Designing a minibinder for a prolyl-tRNA synthetase associated domain

The surface this binder covers combines strands, short helices and loops, with greasy leucine and methionine side chains lying among exposed backbone groups and charged residues. It belongs to a prolyl-tRNA synthetase associated domain-containing protein from Oceanospirillales. All structures and binding effects described here are predicted, and none is measured.

Target: MRLDTPPVPSAERVCSDELINLLKLLQPSIRYRHHEPVFTCEQADRHAAGLAGVAAKNLLLKERKGQRYFLLCTDPSQRVDLKGLAALLGCSRLSMASAEELSLLLGTEAGALSLLSLLNDPGHRVEAIVEASLESVPRIQCHPLSNRCTMDVDTQVLWQLLDQRGHIVRWLALP

Starting binder, 64 residues: QKLSAEVKEEIREFLEEFLEETGAPDGKFNLQEVMYYMDQIFDIDEDEIEEVRELYLELYKELQ

The two are predicted to dock like this:
């Protein structure tokens, strides 16, 4: 329902190769791995071996009875408390966004979701919710719109990119 | 190896509520993407994946 309106034109979207090249330009020393597709946190850990950036889990969530969408980026070692998060966000309940919603909102798929996916949301349809402890870590492991690549993105570069694209990050100490 | 009974019940409750909310036969989620979300939310180990998959399919079928 909330996505049966017209999609964002593809000309406004960044493809994986363009994003990788942009990151190499902005962060010339960037470390990264190309790997087989990632479907689990354990697979992500194995494929990211040797990268020093902090791992994160990423979920596209939606308000059950509303129109708000959230990209949650948080600590992969902890289960997600969706009820606590909903309370902090002031919404009744949170649900998973569908594959169609991932594609339409962020031009991505579940295994390729990261904070970098917000570059494909020029309309700011998705609110960025990030675990507060991640703000000051030196680097975060991010997928550059591909489930076959993981990059150690300097957080200064990451936050600057999101800010330049008009995305406001909400920092939460998650429950 | 296998999910604890407590975690399995939490997963079941989440999936039941999710399927009721979205209308089970609508086909908006594919199995692989549901499994991704289960892993991200509940921290599913690789040896637990098949058990979660079977639970989802069982619940999806019951709502057909």
């Amino acid at each position: 329902m909330r996505l049966d309106t017209p999609p964002v034109p593809s000309a406004e979207r960044v493809c994986s190769d363009e994003l990788i090249n942009l990151l190499k330009l902005l962060q010339p020393s960037i470390r990264y791995r190309h790997h087989e597709p990632v479907f689990t946190c354990e697979q992500a850990d194995r494929h990211a071996a040797g990268l020093a950036g902090v791992a994160a889990k990423n979920l596209l969530l939606k308000e059950r009875k509303g129109q708000r969408y959230f990209l949650l980026c948080t600590d992969p070692s902890q289960r997600v408390d969706l009820k606590g998060l909903a309370a902090l966000l002031g919404c009744s309940r949170l649900s998973m966004a569908s594959a169609e919603e991932l594609s339409l909102l962020l031009g991505t798929e579940a295994g390729a979701l990261s904070l970098l996916s917000l570059l494909n949301d020029p309309g700011h349809r998705v609110e960025a919710i990030v675990e507060a402890s991640l703000e000051s870590v030196p680097r975060i492991q991010c997928h550059p719109l591909s489930n076959r690549c993981t990059m150690d993105v300097d957080t200064q570069v990451l936050w600057q990119l999101l800010d330049q694209r008009g995305h406001i990050v909400r920092w939460l100490a998650l429950p | 190896q296998k999910l604890s009974a407590e975690v399995k019940e939490e997963i079941r409750e989440f999936l039941e509520e999710f399927l009721e909310e979205t209308g089970a036969p609508d086909g908006k989620f594919n199995l692989q993407e549901v499994m991704y979300y289960m892993d991200q939310i509940f921290d599913i180990d690789e040896d637990e994946i098949e058990e979660v998959r079977e639970l989802y399919l069982e619940l999806y079928k019951e709502l057909q």

Each step changes the binder and is compared with the incumbent, the best design so far.

1. Q: What does Ile41→Trp do? Ile41 rests against the target's Leu59, Leu82 and Met96, with a backbone hydrogen bond to Val80. A: Predicted affinity falls, and no reliable binding arrangement emerges. Tryptophan is probably too bulky for this hydrophobic spot.

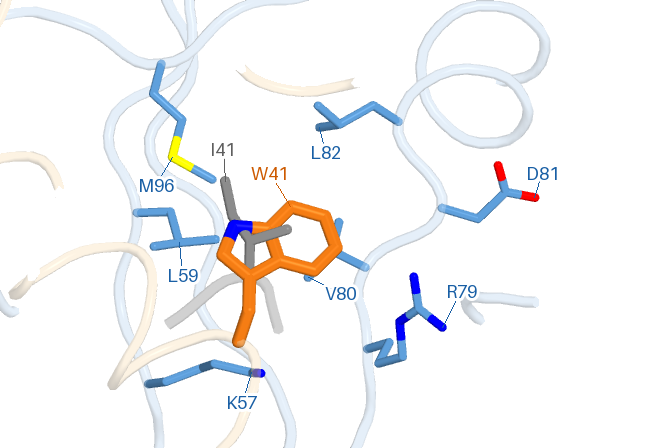
Ile41→Trp near the target's Leu59, Val80, Leu82 and Met96, with the old side chain gray, the new one orange and the target blue. Each close-up shows one of several predicted models, with close polar atoms joined by dashes; the discussion ignores those that don't recur across predictions.

2. Q: How do Glu10→Arg and Glu46→Gln fare together? Glu10 forms a salt bridge with the target's Arg79, while Glu46 pairs with its Arg46 and contacts its Glu42. A: The calculation disfavors the pair and cannot place the binder confidently. Both changes remove an acid facing an arginine, and Arg10 may add repulsion, but their effects cannot be separated.

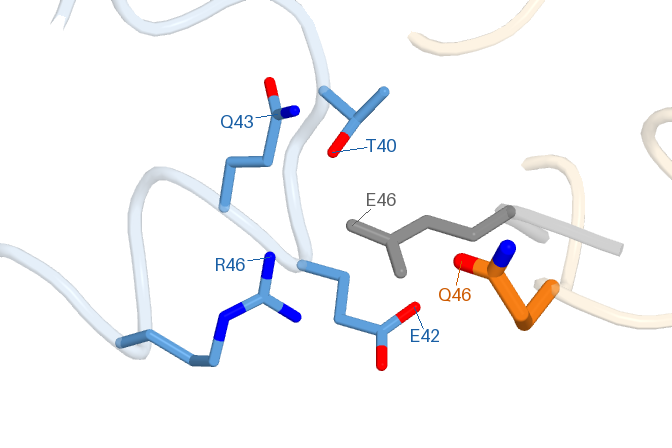
Glu46→Gln with the target's Glu42, Gln43 and Arg46.

3. Q: What about Asp45→Lys, where the aspartate sits near the target's similarly charged Glu42? A: Predicted affinity hardly moves, so the incumbent stays. Lysine only grazes Glu42, perhaps too loosely for the charge reversal to matter.

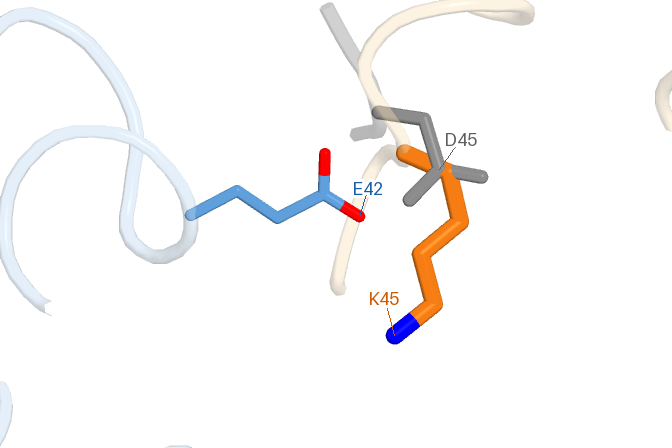
Asp45→Lys beside the target's Glu42.

4. Q: Gln32 leans on the target's Phe39, and Phe42 on its Arg79. What follows from Gln32→Asp with Phe42→Gln? A: The modelled interaction gets weaker, and the binder's placement becomes uncertain. A short acid and a polar amide may offer poorer packing surfaces, though either could be responsible.

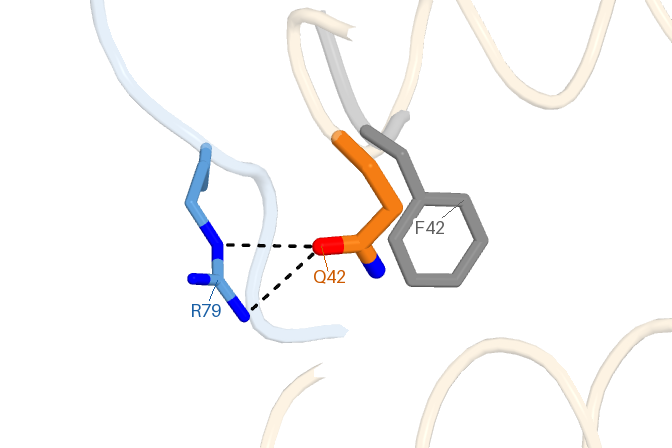
Phe42→Gln beside the target's Arg79.

5. Q: What happens with Glu21→His and Tyr36→Ile? Glu21 pairs with the target's Arg64. Tyr36 lies against its Ala110 and Gly111 and hydrogen-bonds to the backbone of Asn58 and Ala110. A: Predicted affinity is lower, with no dependable model of the complex. Losing the acid, the tyrosine's reach and hydroxyl, or both could explain it.

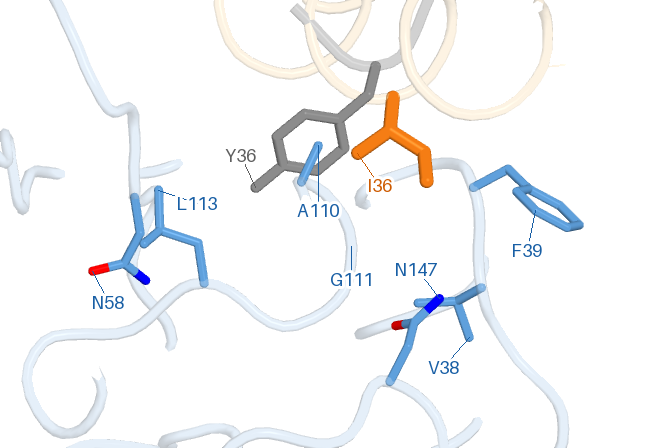
Tyr36→Ile near the target's Asn58, Ala110 and Gly111.

6. Q: Gln40 touches the target's Leu59 and hydrogen-bonds to its Lys57 and the Asn58 backbone. What does Gln40→Gly bring? A: The calculation favors it, making this the incumbent. Gly40 keeps the backbone bond to Lys57, and the binder's Tyr36 now meets Leu59 as Ile41 loses that contact. Glycine usually destabilizes helices, but here it may relieve crowding.

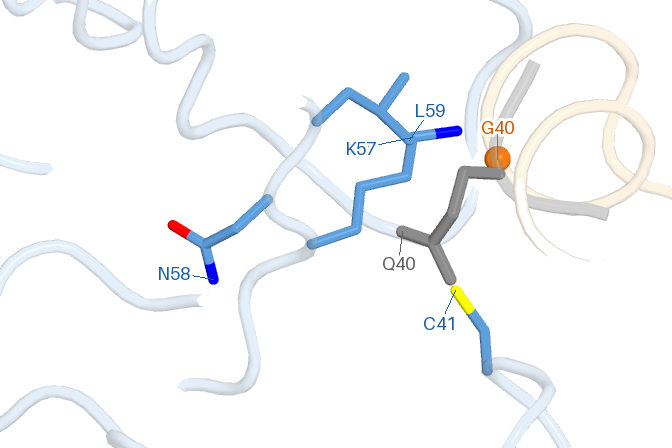
Gln40→Gly with the target's Lys57, Asn58 and Leu59.

7. Q: How do Asp43→Ala and Ile44→Leu work out? Asp43 brushes the target's Pro76, Ser77 and Arg79, while Ile44 has no lasting contact. A: Predicted affinity rises, and both are carried forward. Ala43 settles against Arg79, Leu44 still makes no lasting contact, and the binder's Ile49 reaches the target's Thr40. The loop may sit better, though neither change can be credited alone.

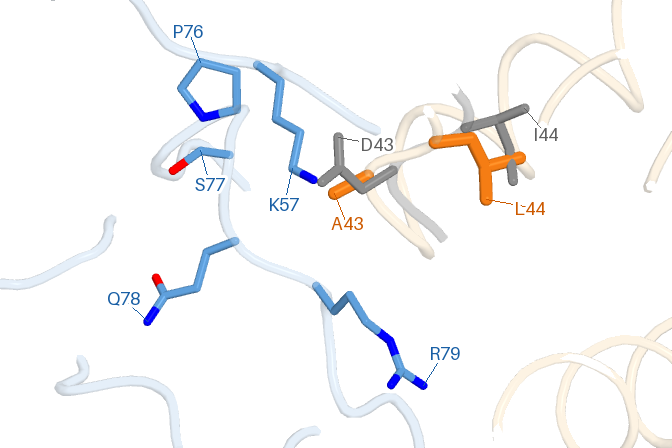
Asp43→Ala and Ile44→Leu near the target's Pro76, Ser77, Gln78 and Arg79.

8. Q: Phe14, in the first helix, covers the target's Leu82 and Met96. What is the effect of Phe14→Gly? A: The modelled interaction gets much weaker. Glycine makes no sustained contact, so it probably leaves this greasy patch uncovered and may loosen the helix too.

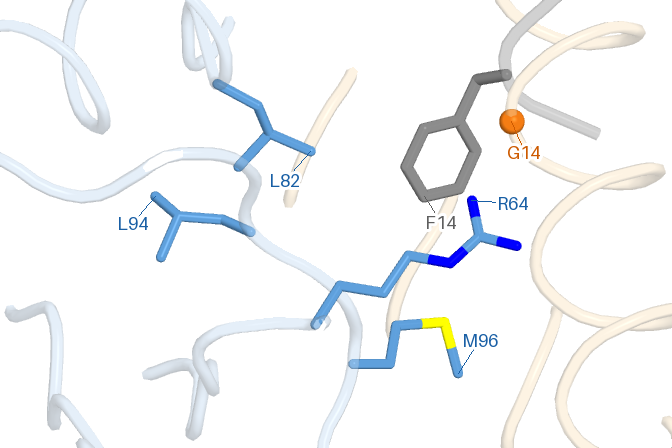
Phe14→Gly near the target's Leu82, Leu94 and Met96.

9. Q: What comes of Glu33→Val with Asp45→Lys? The old residues now only skim the target's Ala99 and Glu42, respectively. A: The pair is expected to enhance affinity and joins the incumbent. Both contacts stay marginal, but the binder's Lys28 gains a backbone hydrogen bond with the target's Ala99, Tyr37 packs against Ala97, and Phe42 against Arg79. Lys45 alone was neutral in step 3, which hints at valine, although the surrounding design differed.

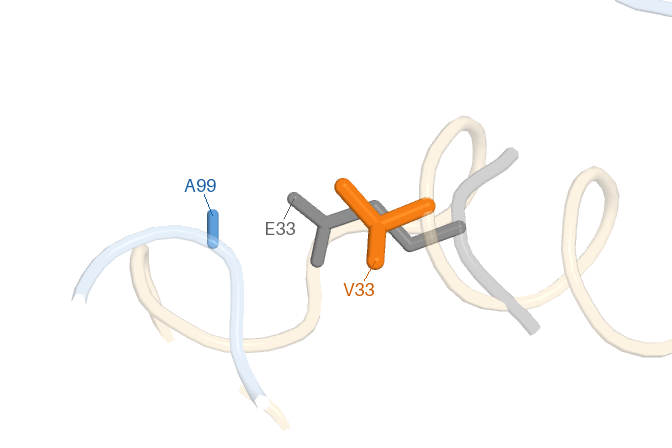
Glu33→Val beside the target's Ala99.

10. Q: What about Glu17→Gln with Tyr37→Trp? Glu17 forms a salt bridge with the target's Arg93. Tyr37 nestles among its Leu59, Leu60, Met96 and Ala97, hydrogen-bonding to the Leu60 and Ala97 backbones. A: Predicted affinity falls sharply. Gln17 touches Arg64 and holds Arg93 by a hydrogen bond without the charge pairing. Trp37 keeps the packing but drops the Leu60 bond, and the binder's Lys28 loses its bond to Ala99. Lost charge and an ill-fitting ring are both plausible causes.

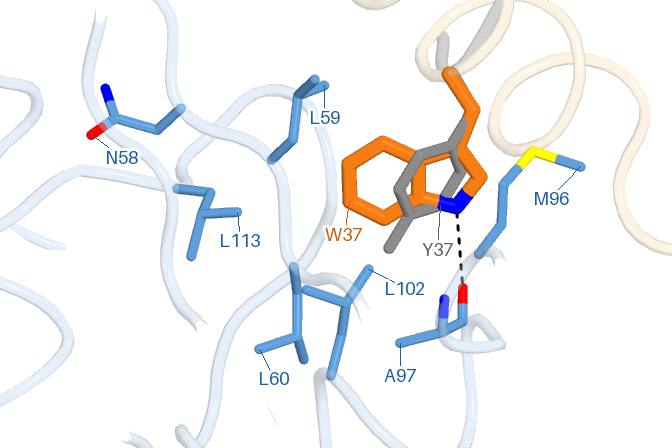
Tyr37→Trp among the target's Leu59, Leu60, Met96 and Ala97.

11. Q: Lys28, in a loop, bonds backbone to backbone with the target's Ala99. How does Lys28→Glu fare? A: The modelled interaction gets stronger, and the change is kept. Glu28 retains that bond and rests on the target's Ser98, while the binder's Ile41 gains contact with Met96 and Ala43 with Gln78. Closer packing apparently outweighs the like charge of the target's nearby Glu100.

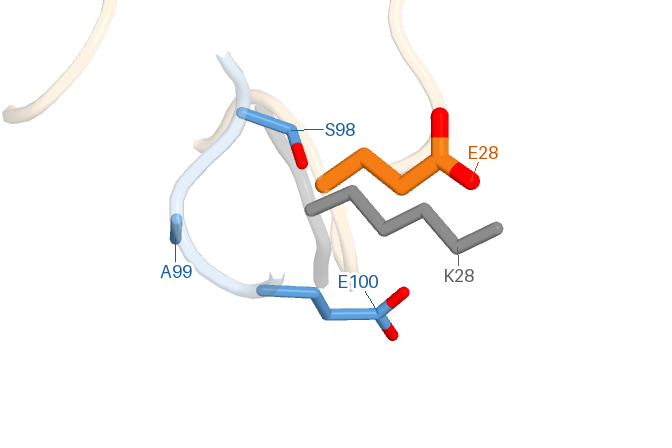
Lys28→Glu with the target's Ser98, Ala99 and Glu100.

12. Q: What does Thr22→Asn do, given that this first-helix threonine has no stable target contact? A: It is disfavored by the calculation. Asn22 grazes the target's Ser98, while the binder's Glu28 loses its packing there and Glu10 its salt bridge with Arg79. Other contacts form, suggesting that the helix shifts into a less suitable position.

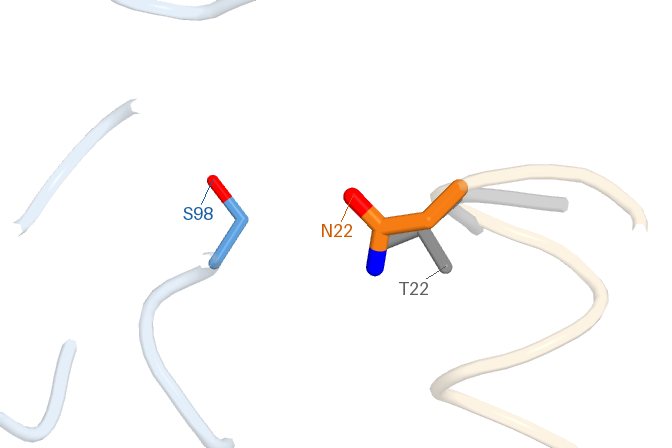
Thr22→Asn near the target's Ser98, with the old binder overlaid on the new pose.

13. Q: What follows from Glu16→Lys with Glu28→Ala? Glu16 has no regular target partner, while Glu28 contacts the target's Ser98 and Ala99. A: Predicted affinity is lower. Neither new residue holds a contact, and the binder's Phe29 slips off the target's Met96 and Ala97. The loop may need a longer side chain at 28, but Lys16 could also contribute.

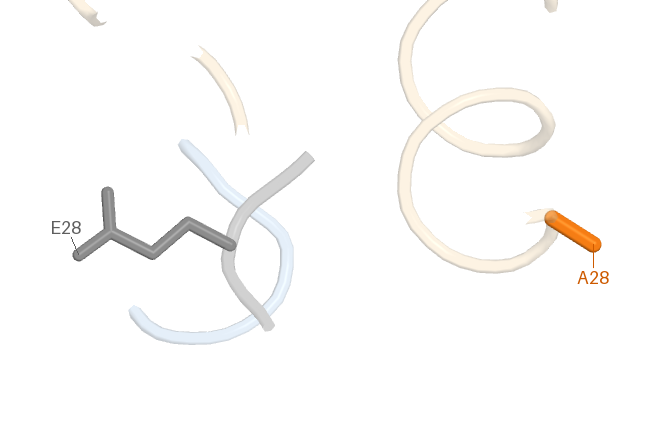
Glu28→Ala, with the old binder overlaid on the new pose and no target residue near enough to draw.

14. Q: How does Phe14→Glu play out, replacing the ring that lies on the target's Leu82 and Met96? A: It is expected to reduce affinity. Glu14 only brushes those residues, Arg93 and Leu94, and new salt bridges elsewhere do not compensate. As with glycine, the likely cost is lost hydrophobic cover.

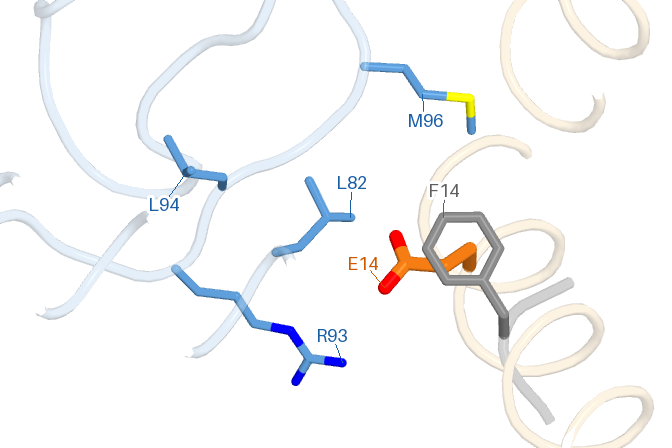
Phe14→Glu near the target's Leu82, Arg93, Leu94 and Met96.

15. Q: What happens with Gln32→Ala, where glutamine lies against the target's Phe39? A: Predicted affinity falls. Alanine keeps no contact with the target and seems too short to reach the ring, a shortcoming that aspartate may have shared in step 4.

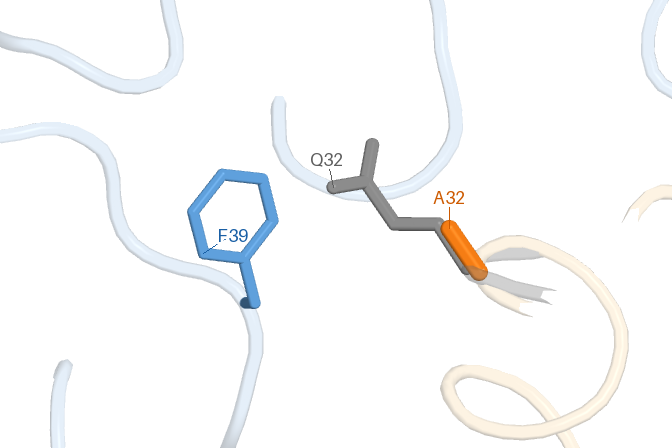
Gln32→Ala beside the target's Phe39.

16. Q: Leu44 makes only glancing contact with the target's Glu42. What does Leu44→Phe bring? A: Predicted affinity is far lower. Phe44 finds no lasting target partner, and the binder's Glu28 loses its hold on Ser98 and Ala99. Local contacts do not explain so large a drop, though the ring might disturb the binder's own packing.

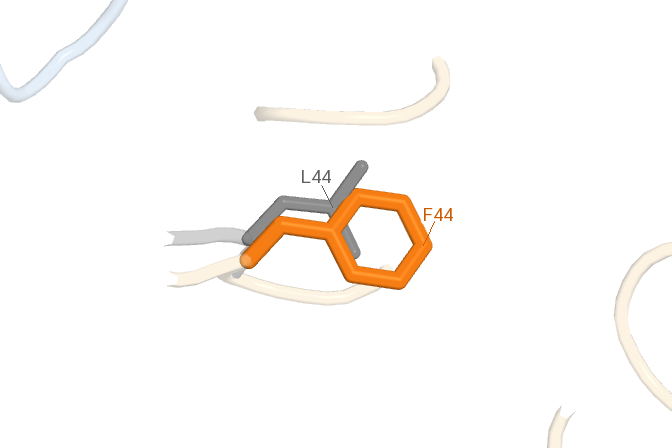
Leu44→Phe, with no target residue near enough to draw.

17. Q: What about Glu46→His? Glu46 pairs with the target's Arg46 and makes a backbone hydrogen bond to its like-charged Glu42. A: Predicted affinity is about the same, and the incumbent stays. His46 gives up the salt bridge but keeps the backbone bond, adding side-chain hydrogen bonding and packing with Glu42. The gains and losses seem to cancel.

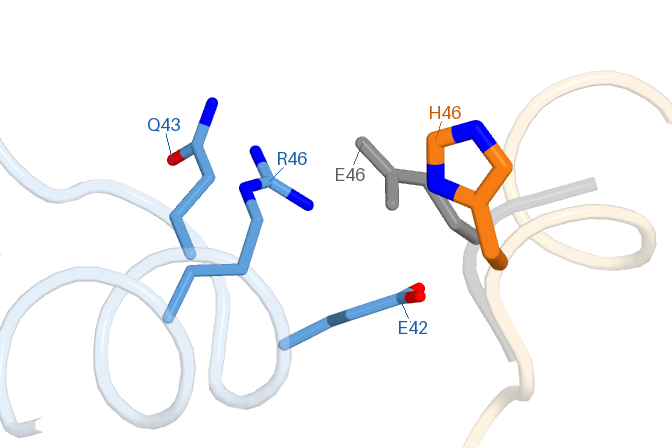
Glu46→His with the target's Glu42, Gln43 and Arg46.

The best design overall comes from step 11 and carries Lys28→Glu, Glu33→Val, Gln40→Gly, Asp43→Ala, Ile44→Leu and Asp45→Lys. Its predicted affinity is far higher than the starting binder's, and its interface is modelled with confidence.

Final binder: QKLSAEVKEEIREFLEEFLEETGAPDGEFNLQVVMYYMDGIFALKEDEIEEVRELYLELYKELQ

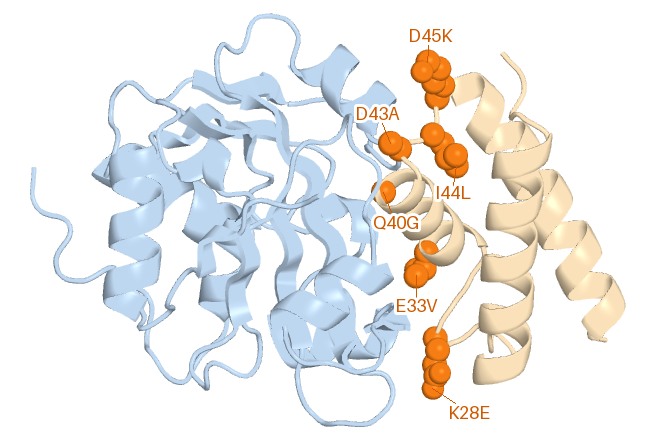
The final complex, with the target pale blue, the binder pale orange and side chains that differ from the start as orange spheres.

For this target, the predictions favor well-fitted hydrophobic cover over its Leu59, Leu82 and Met96. The binder supplies this through Phe14, Tyr37 and Ile41, helped by the untested Phe18 and Phe29. Its Tyr36 and Tyr37 also hydrogen-bond to exposed target backbone, and its Glu10, Glu17 and Glu21 meet the target's Arg79, Arg93 and Arg64. These tyrosines and acids look worth keeping, although each was changed only in a pair.

Elsewhere on the binder, the calculations prefer glycine at 40, glutamate at 28 and a side chain at 32 long enough to reach the target's Phe39. Ala43, Leu44 and Val33 have support only in combinations, while 45 and 46 tolerate the alternatives tried singly. The changes to avoid, on these predictions, are glycine or an acid at 14, bulky aromatics at 41 or 44, and asparagine at 22.